# Supplementary Note: Side-Chain Swaps in a Nanobody Modelled Against a Bacterial Quinol Monooxygenase

## Sequences and site

The target is a quinol monooxygenase from Bacteria; the sequence may be one domain of it. The binder is a nanobody of 115 residues, numbered sequentially along the chain rather than by an antibody scheme.

Target sequence: MMRRVKPAMGALTLAAFMLAVGAGRQARALTVPDKPIVRIAEVEIDPAQIEEYKTYLREEIAASVAREPGVLSLSAVAIAGQPASIRLLEVYASDAAYQAHLRTPHFLKYKQGTADMVRSLRLIETEPVMLCAKGGGSYC

Starting nanobody: QVQLQESGGGLVQAGGSLRLSCAVSGIISSDFIVYWYRQAPGKQRELVAIIFDDDITFYADSAKGRFTISRDNTKNTVYLQMDNLKPEDTAVYYCNANGPHPQYWGQGTQVTVSS

Predicted starting complex, target first:
Amino acid sequence: MMRRVKPAMGALTLAAFMLAVGAGRQARALTVPDKPIVRIAEVEIDPAQIEEYKTYLREEIAASVAREPGVLSLSAVAIAGQPASIRLLEVYASDAAYQAHLRTPHFLKYKQGTADMVRSLRLIETEPVMLCAKGGGSYC
Amino acid sequence: QVQLQESGGGLVQAGGSLRLSCAVSGIISSDFIVYWYRQAPGKQRELVAIIFDDDITFYADSAKGRFTISRDNTKNTVYLQMDNLKPEDTAVYYCNANGPHPQYWGQGTQVTVSS
């Protein structure tokens, strides 16, 4: 039986205490907040199709960030001097947000349109150390 | 490392059926989503179907109503059942998935539908 094994669920080290104190009051249960999904994607592109691939990628990123509240950040770069080697840092608010993203029309359009352009894909599951940007960040 | 091997292709008459298999080995992944693609001669590879890790499915318009993707966790295998086959379904069929190692295209399995 093939079982789905979630990526290493780094220890949820944050706990939120909400204590109510007073006559007849009782302590609130400790809650553990949802954990963001942070992925590094390593994509190797057919050198003959790099510019067309980037057009698909820009459209997908723009649609995802604009339309999906659970897509917190999508950043894509090409390695300097290696234009066919694309690296993404992807930040989703939760596993549910990530799963919803994979089912969107704009993601599926990207996946279909670039299938013949992508030579390989590696998805690296990560544990964030810190995710900061000017103007604040959800995990800064 | 995740490895996927396609099989089950062959020659079939129009209106017939085939079941393709995507045998999965070395899988240790919680986001095991399997994609079926196909590539006809001289054409770009196109998405046919997806099975997500919760067994929800997606089908391209060309496959809806005729193809069914399914997973058998006891055999570590994803299937593509293809019914009412047409000559335009002739292609090499590939399965692919995401994983923590670089994922390349395999050899695929040839499906040929004679008129």

All structures and binding outcomes here are computed estimates that experiments would still have to confirm.

The modelled site on the target combines a helical surface (Y98 to D116) with neighbouring strands (R39 and R119 to E125). It is rich in positive charge, with R39, R103, K111 and R122, but also offers the nonpolar L102, L108, L121 and L123. In the starting complex, binder CDR2 faces the helices: F52 sits against target L102 and R103, F58 against L108, while D53 and D54 form salt bridges with R4 and R103. Binder CDR3 runs along the strands, largely through backbone hydrogen bonds from G99, P100 and Q103 to target L123, R122 and L121. In CDR1, binder D31 pairs with target R39 and Y35 rests on K111.

Each candidate is compared with the parent, the best design so far.

## F52T with D54S

This candidate swaps two CDR2 residues, F52T and D54S. The pair is predicted to be severely damaging, and the parent stays. F52 covers target L102 and R103, and D54 pairs with R103; the model of the variant is too uncertain to show what replaces them. Both lost features, an aromatic surface and a negative charge, plausibly matter, but the pair cannot separate them.

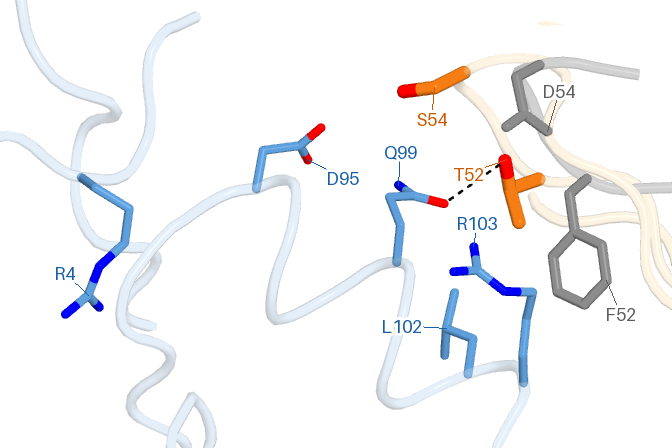
Close-up of F52T and D54S, with the old side chains gray, the new ones orange and target residues including L102 and R103 blue. Only one of the repeated predictions is pictured each time, with dashes for its possible hydrogen bonds; a bond that most other predictions lack is treated as absent in the text.

## D53K

D53K reverses a charge in CDR2. Computed binding goes down sharply, so D53 is retained. In the parent, D53 forms a salt bridge with target R4. No reliable placement emerges for K53, but a positive side chain near R4 would probably meet repulsion instead of attraction.

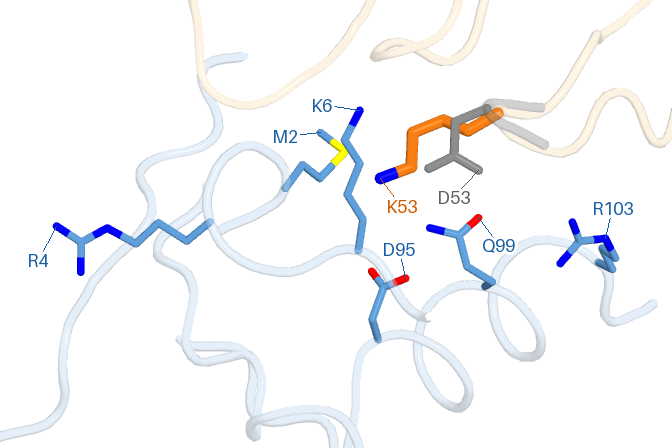
Close-up of D53K, with target residues including R4, K6 and R103.

## D31N with F52W

Here D31N removes a charge in CDR1 and F52W enlarges an aromatic in CDR2. The candidate ranks far lower in predicted binding and is dropped. D31 bridges to target R39 and touches Y98, though it also lies near the like-charged E125; F52 covers L102 and R103. The new interface is not modelled with confidence. Losing the charge opposite R39 may contribute, but the share of each swap is unknown.

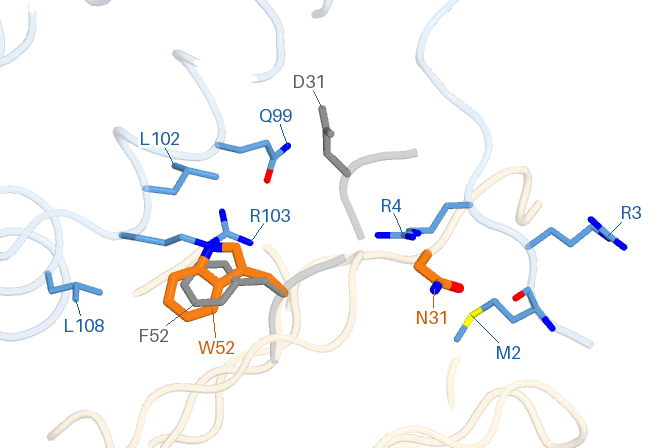
Close-up of D31N and F52W, the variant laid onto the parent's pose, with target residues including R4, Q99, L102 and R103.

## N98L

N98L puts a greasy side chain in CDR3. It is predicted to be strongly harmful, and the parent stands. N98 lies against target L123; L98 reaches both L102 and L123, yet the binder shifts. D53 now pairs with R103, while S30 loses its contacts with V5 and K6, and D31 loses its salt bridge with R39. The extra nonpolar contact apparently does not repay the CDR1 losses.

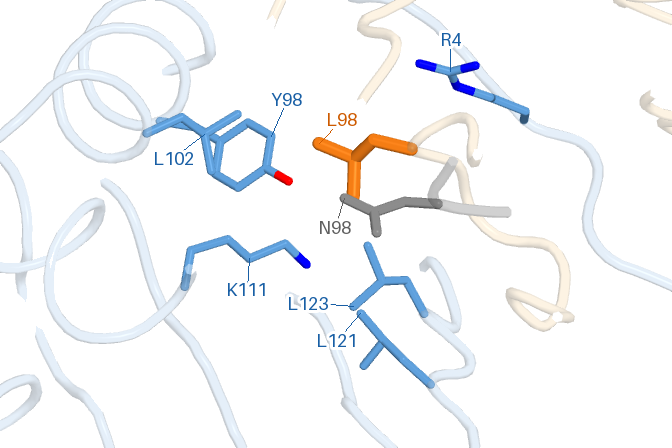
Close-up of N98L, with target residues including L102, L121 and L123.

## D54S with P100S

This candidate joins D54S in CDR2 to P100S in CDR3. Computed binding falls heavily, and neither swap is kept. D54 holds target R103 through a salt bridge, and the backbone of P100 hydrogen-bonds to R122. The variant's own contacts cannot be read reliably, so the loss cannot be assigned to either position.

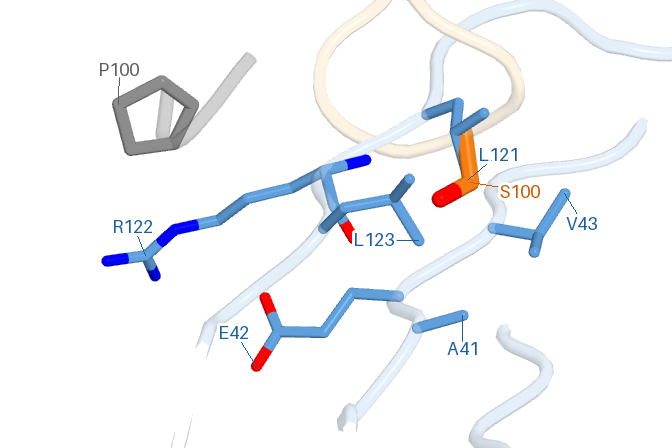
Close-up of P100S, the variant laid onto the parent's pose, with target residues including L121, R122 and L123.

## D53K with F58I

D53K returns, now beside F58I, which trades an aromatic for a smaller branched side chain. The pair is predicted to be very damaging, and the parent is unchanged. D53 pairs with target R4 and F58 sits on L108, but the variant has no dependable modelled interface. D53K alone already brings a large drop, so this result says little about F58I.

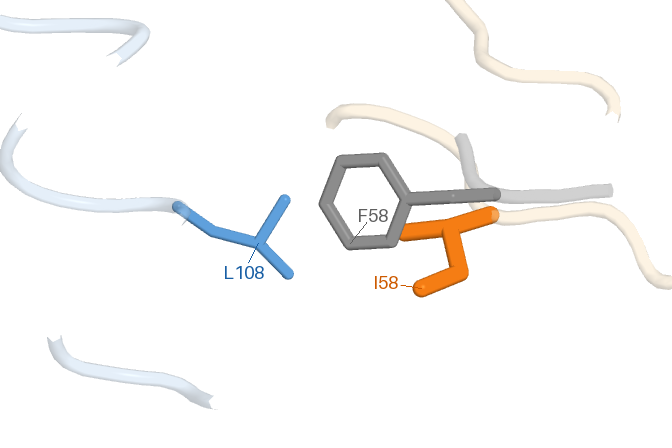
Close-up of F58I, with target residue L108.

## I56D

I56D replaces a nonpolar CDR2 residue with an acid. The swap is predicted to be advantageous and is carried forward into the parent. I56 makes only slight contact with target R103, whereas D56 forms a salt bridge with it. S30 loses its contacts with V5 and K6, but the new pairing of opposite charges likely outweighs that.

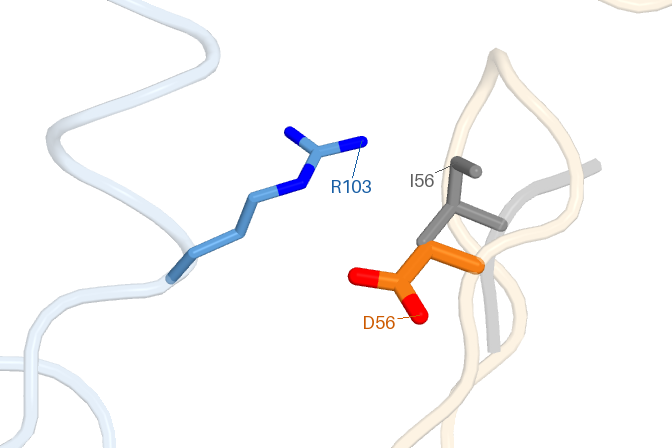
Close-up of I56D, with target residue R103.

## Q103D

Q103D introduces a negative charge in CDR3. The candidate ranks lower than the new parent and is set aside. The backbone hydrogen bond between residue 103 and target L121 survives, and D103 also touches L121. However, Y104 gives up its contact with S120, and W105 its hydrogen bond to the backbone of V118. A charged side chain against a leucine is probably a poor match.

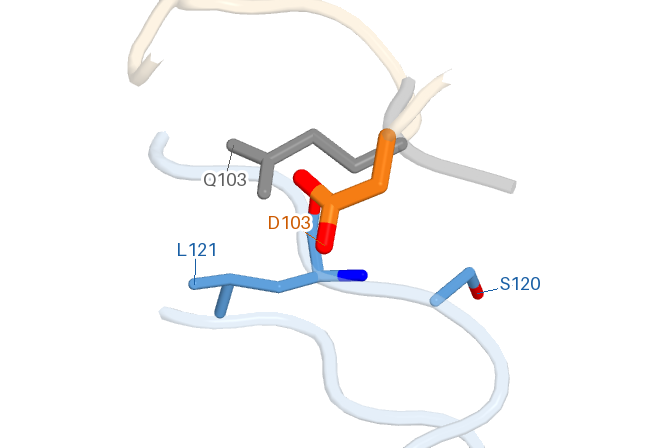
Close-up of Q103D, with target residues S120 and L121.

## F52T with G99T

F52T in CDR2 is combined with G99T in CDR3. Computed binding goes down by a wide margin, and the parent remains. F52 covers target L102 and R103; T52 only grazes Q99. T99 does form a backbone hydrogen bond with L123, where G99 had slight contact, but the pose moves and D54 and F58 lose R103 and L108. Reduced nonpolar cover at position 52 may contribute, though the two swaps are not separated.

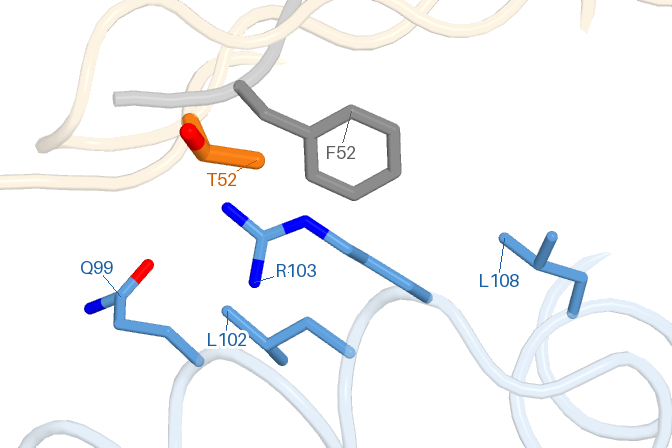
Close-up of F52T, with target residues Q99, L102, R103 and L108.

## G99T

This candidate makes G99T alone. It is predicted to be highly damaging, and glycine stays. G99 only lightly touches target L123 in this parent, and the variant yields no trustworthy pose. Threonine is bulkier than glycine, so the tight CDR3 approach to the strand may not accommodate it.

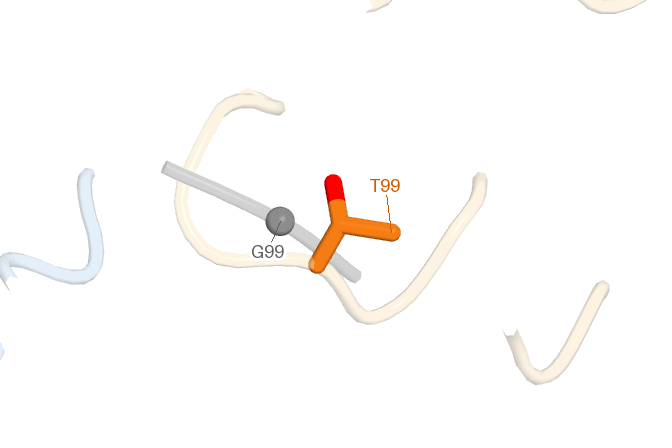
Close-up of G99T, where no target residue is close enough to be drawn.

## F58W with Y104L

F58W enlarges a CDR2 aromatic, while Y104L removes one from CDR3. Together they are predicted to be harmless, with essentially no change, and they are not carried forward. W58 still covers target L108, and L104 still touches S120. Keeping both contacts fits the flat result.

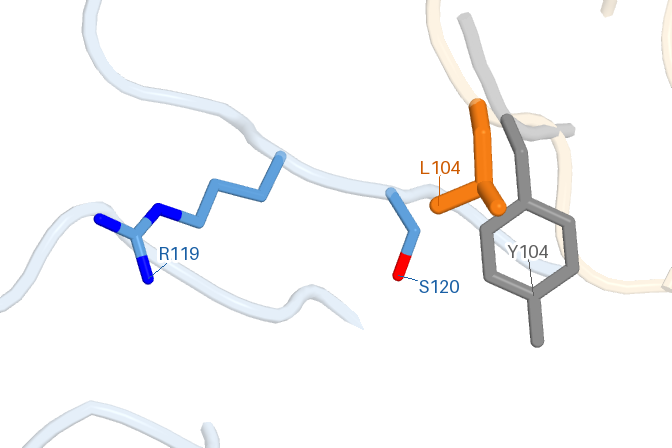
Close-up of Y104L, with target residues R119 and S120.

## Y35R with D53N

Y35R places a positive charge in CDR1, and D53N neutralizes an acid in CDR2. The candidate ranks far lower in predicted binding, and the parent holds. Y35 rests on target K111, while D53 now has only slight contact with Q99. The variant's interface is unresolved. Arginine near K111 likely brings repulsion, but D53N is not ruled out as a contributor.

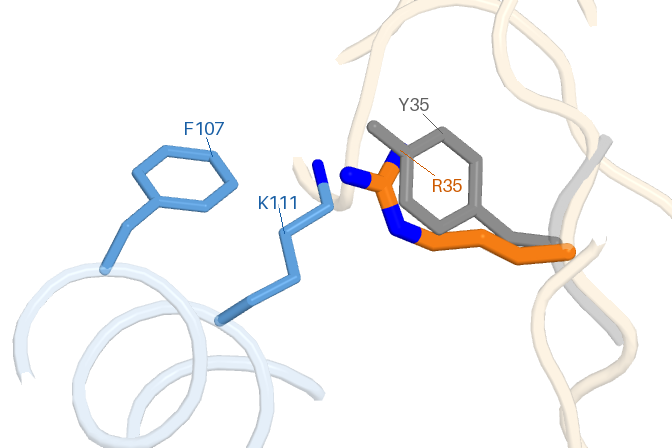
Close-up of Y35R, the variant laid onto the parent's pose, with target residues F107 and K111.

## D54S with F58I

Two swaps seen earlier with other partners, D54S and F58I, now meet in the parent carrying D56. Together they are predicted to be helpful, and both are carried forward. S54 gives up the salt bridge with target R103 and barely meets it, but I58 touches both R103 and L108, and D31 gains a hydrogen bond to Q99. D56 may make the charge at position 54 less necessary; the pair does not show which swap helps.

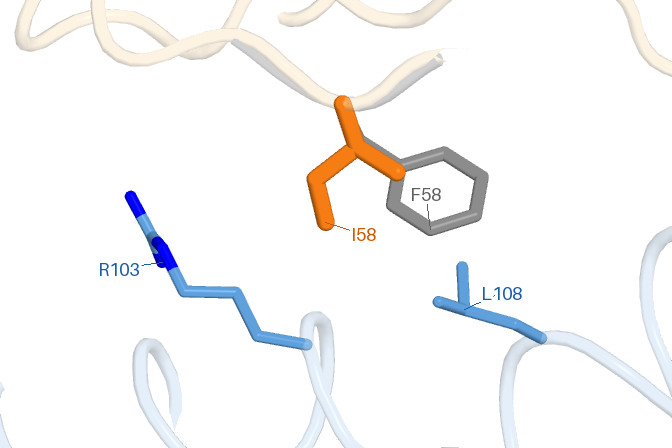
Close-up of F58I, the old binder laid onto the new pose, with target residues R103 and L108.

## P100R

P100R puts a long, charged side chain in CDR3. Computed binding drops greatly, and proline stays. The backbone hydrogen bond from P100 to target R122 disappears, and R100 makes only faint contact with L123 and E125. The pose shifts, costing N98 and G99 their contacts with L123 and D31 its bond to Q99. The larger side chain probably disturbs the loop.

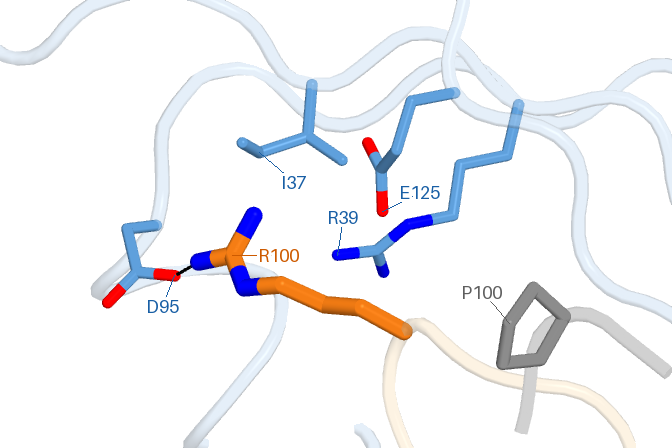
Close-up of P100R, the old binder laid onto the new pose, with target residues including R39 and E125.

## D31L with Y35N

Both swaps fall in CDR1: D31L removes a charge, and Y35N removes an aromatic. The candidate is predicted to be extremely harmful and is rejected. D31 hydrogen-bonds to target Q99 and Y35 rests on K111. The model gives no dependable view of their replacements. Leucine cannot make D31's polar side-chain contact, but the effects remain entangled.

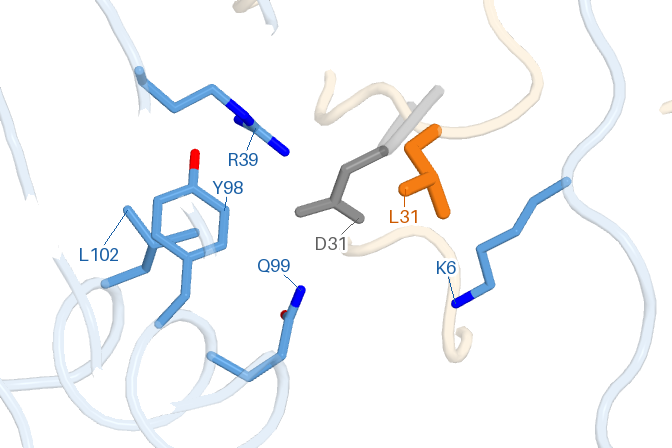
Close-up of D31L, the variant laid onto the parent's pose, with target residues including R39, Y98 and Q99.

## F32Q

F32Q makes a CDR1 aromatic polar. It is predicted to be tolerated, with binding about level, and the parent is kept. Neither F32 nor Q32 holds a steady contact with the target. Nearby, D53 gains a hydrogen bond to Q99 as D31 loses one, a trade consistent with little net change.

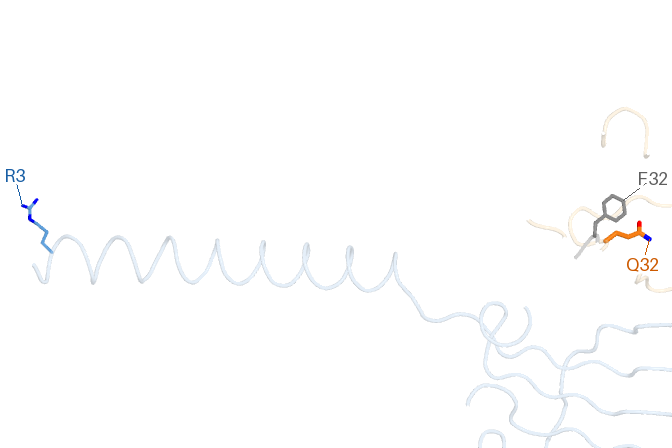
Close-up of F32Q, with target residue R3.

## P100L

P100L tests an uncharged, nonpolar side chain in CDR3. Computed binding again falls far below the parent, which is retained. L100 lies against target E125, a poor partner for a greasy group. The backbone bond from P100 to R122 is gone, the pose shifts, and G99 loses its bond with L123. As with arginine, added bulk is a plausible cause.

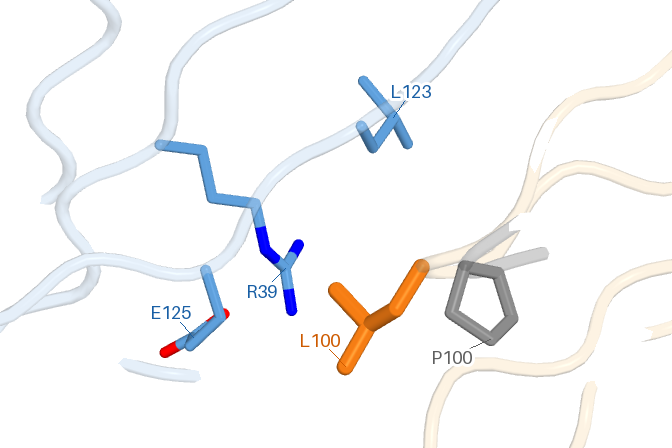
Close-up of P100L, with target residues R39, L123 and E125.

## F52S with G99T

F52S shrinks the CDR2 aromatic to a small polar residue, alongside G99T. The candidate ranks far lower, leaving the parent in place. S52 hydrogen-bonds to target Q99 but gives up L102 and R103. T99 barely meets L121, the pose shifts, and D31, P100 and W105 lose their hydrogen bonds to Q99, R122 and V118. G99T alone was already very costly in an earlier parent, so F52S cannot be judged separately.

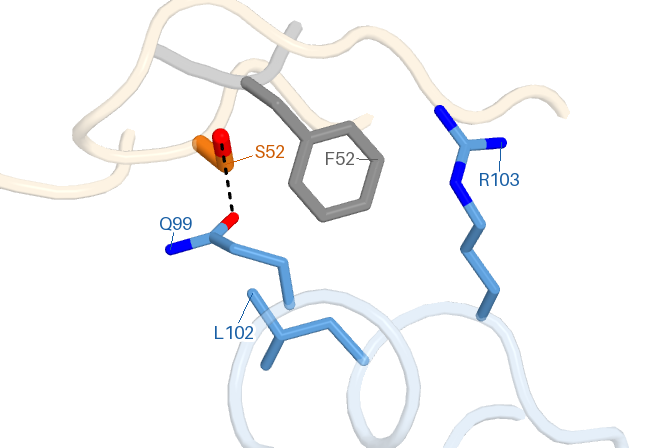
Close-up of F52S, with target residues Q99, L102 and R103.

## Final design

The best design carries I56D, D54S and F58I, and its predicted binding is far better than that of the start.

Final nanobody: QVQLQESGGGLVQAGGSLRLSCAVSGIISSDFIVYWYRQAPGKQRELVAIIFDSDDTIYADSAKGRFTISRDNTKNTVYLQMDNLKPEDTAVYYCNANGPHPQYWGQGTQVTVSS

Its modelled interface is confident. D56 pairs with target R103, I58 covers R103 and L108, and F52 covers L102 and R103. The CDR3 backbone bonds to L121, R122 and L123 remain. S30 now hydrogen-bonds to E125, and framework R45 forms a salt bridge with D116.

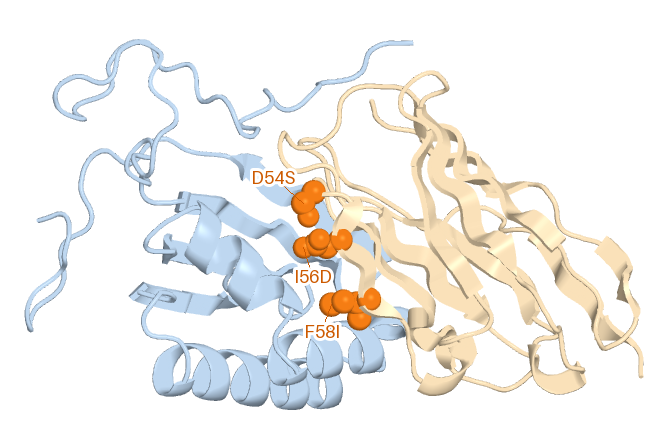
The whole final complex, target pale blue and binder pale orange, with the side chains that differ from the start as orange spheres.

## What this target wants from a binder

The predictions favor an acid at binder position 56, facing target R103; this is the clearest single gain. With D56 present, serine at 54 is acceptable alongside isoleucine at 58. Position 58 seems to want a nonpolar side chain over L108, and tryptophan there also holds level when paired with Y104L.

Position 53 should not become lysine, since the target surface nearby is already positive. Phenylalanine at 52 is best kept: threonine, serine and tryptophan all accompany large losses, though always with a second swap. D31 and Y35 also merit caution, but their replacements were never tested alone.

In CDR3, the predictions favor keeping G99 and P100, whose backbones bond to the target strand. Threonine at 99, and arginine or leucine at 100, are each very costly alone. N98 should not become leucine despite the nonpolar neighbours, and an acid at 103 is unfavorable. Position 32 is more permissive, at least to glutamine. Overall, the models reward opposite charge at R103 and nonpolar cover on the helices, and penalize bulk where CDR3 meets the strand.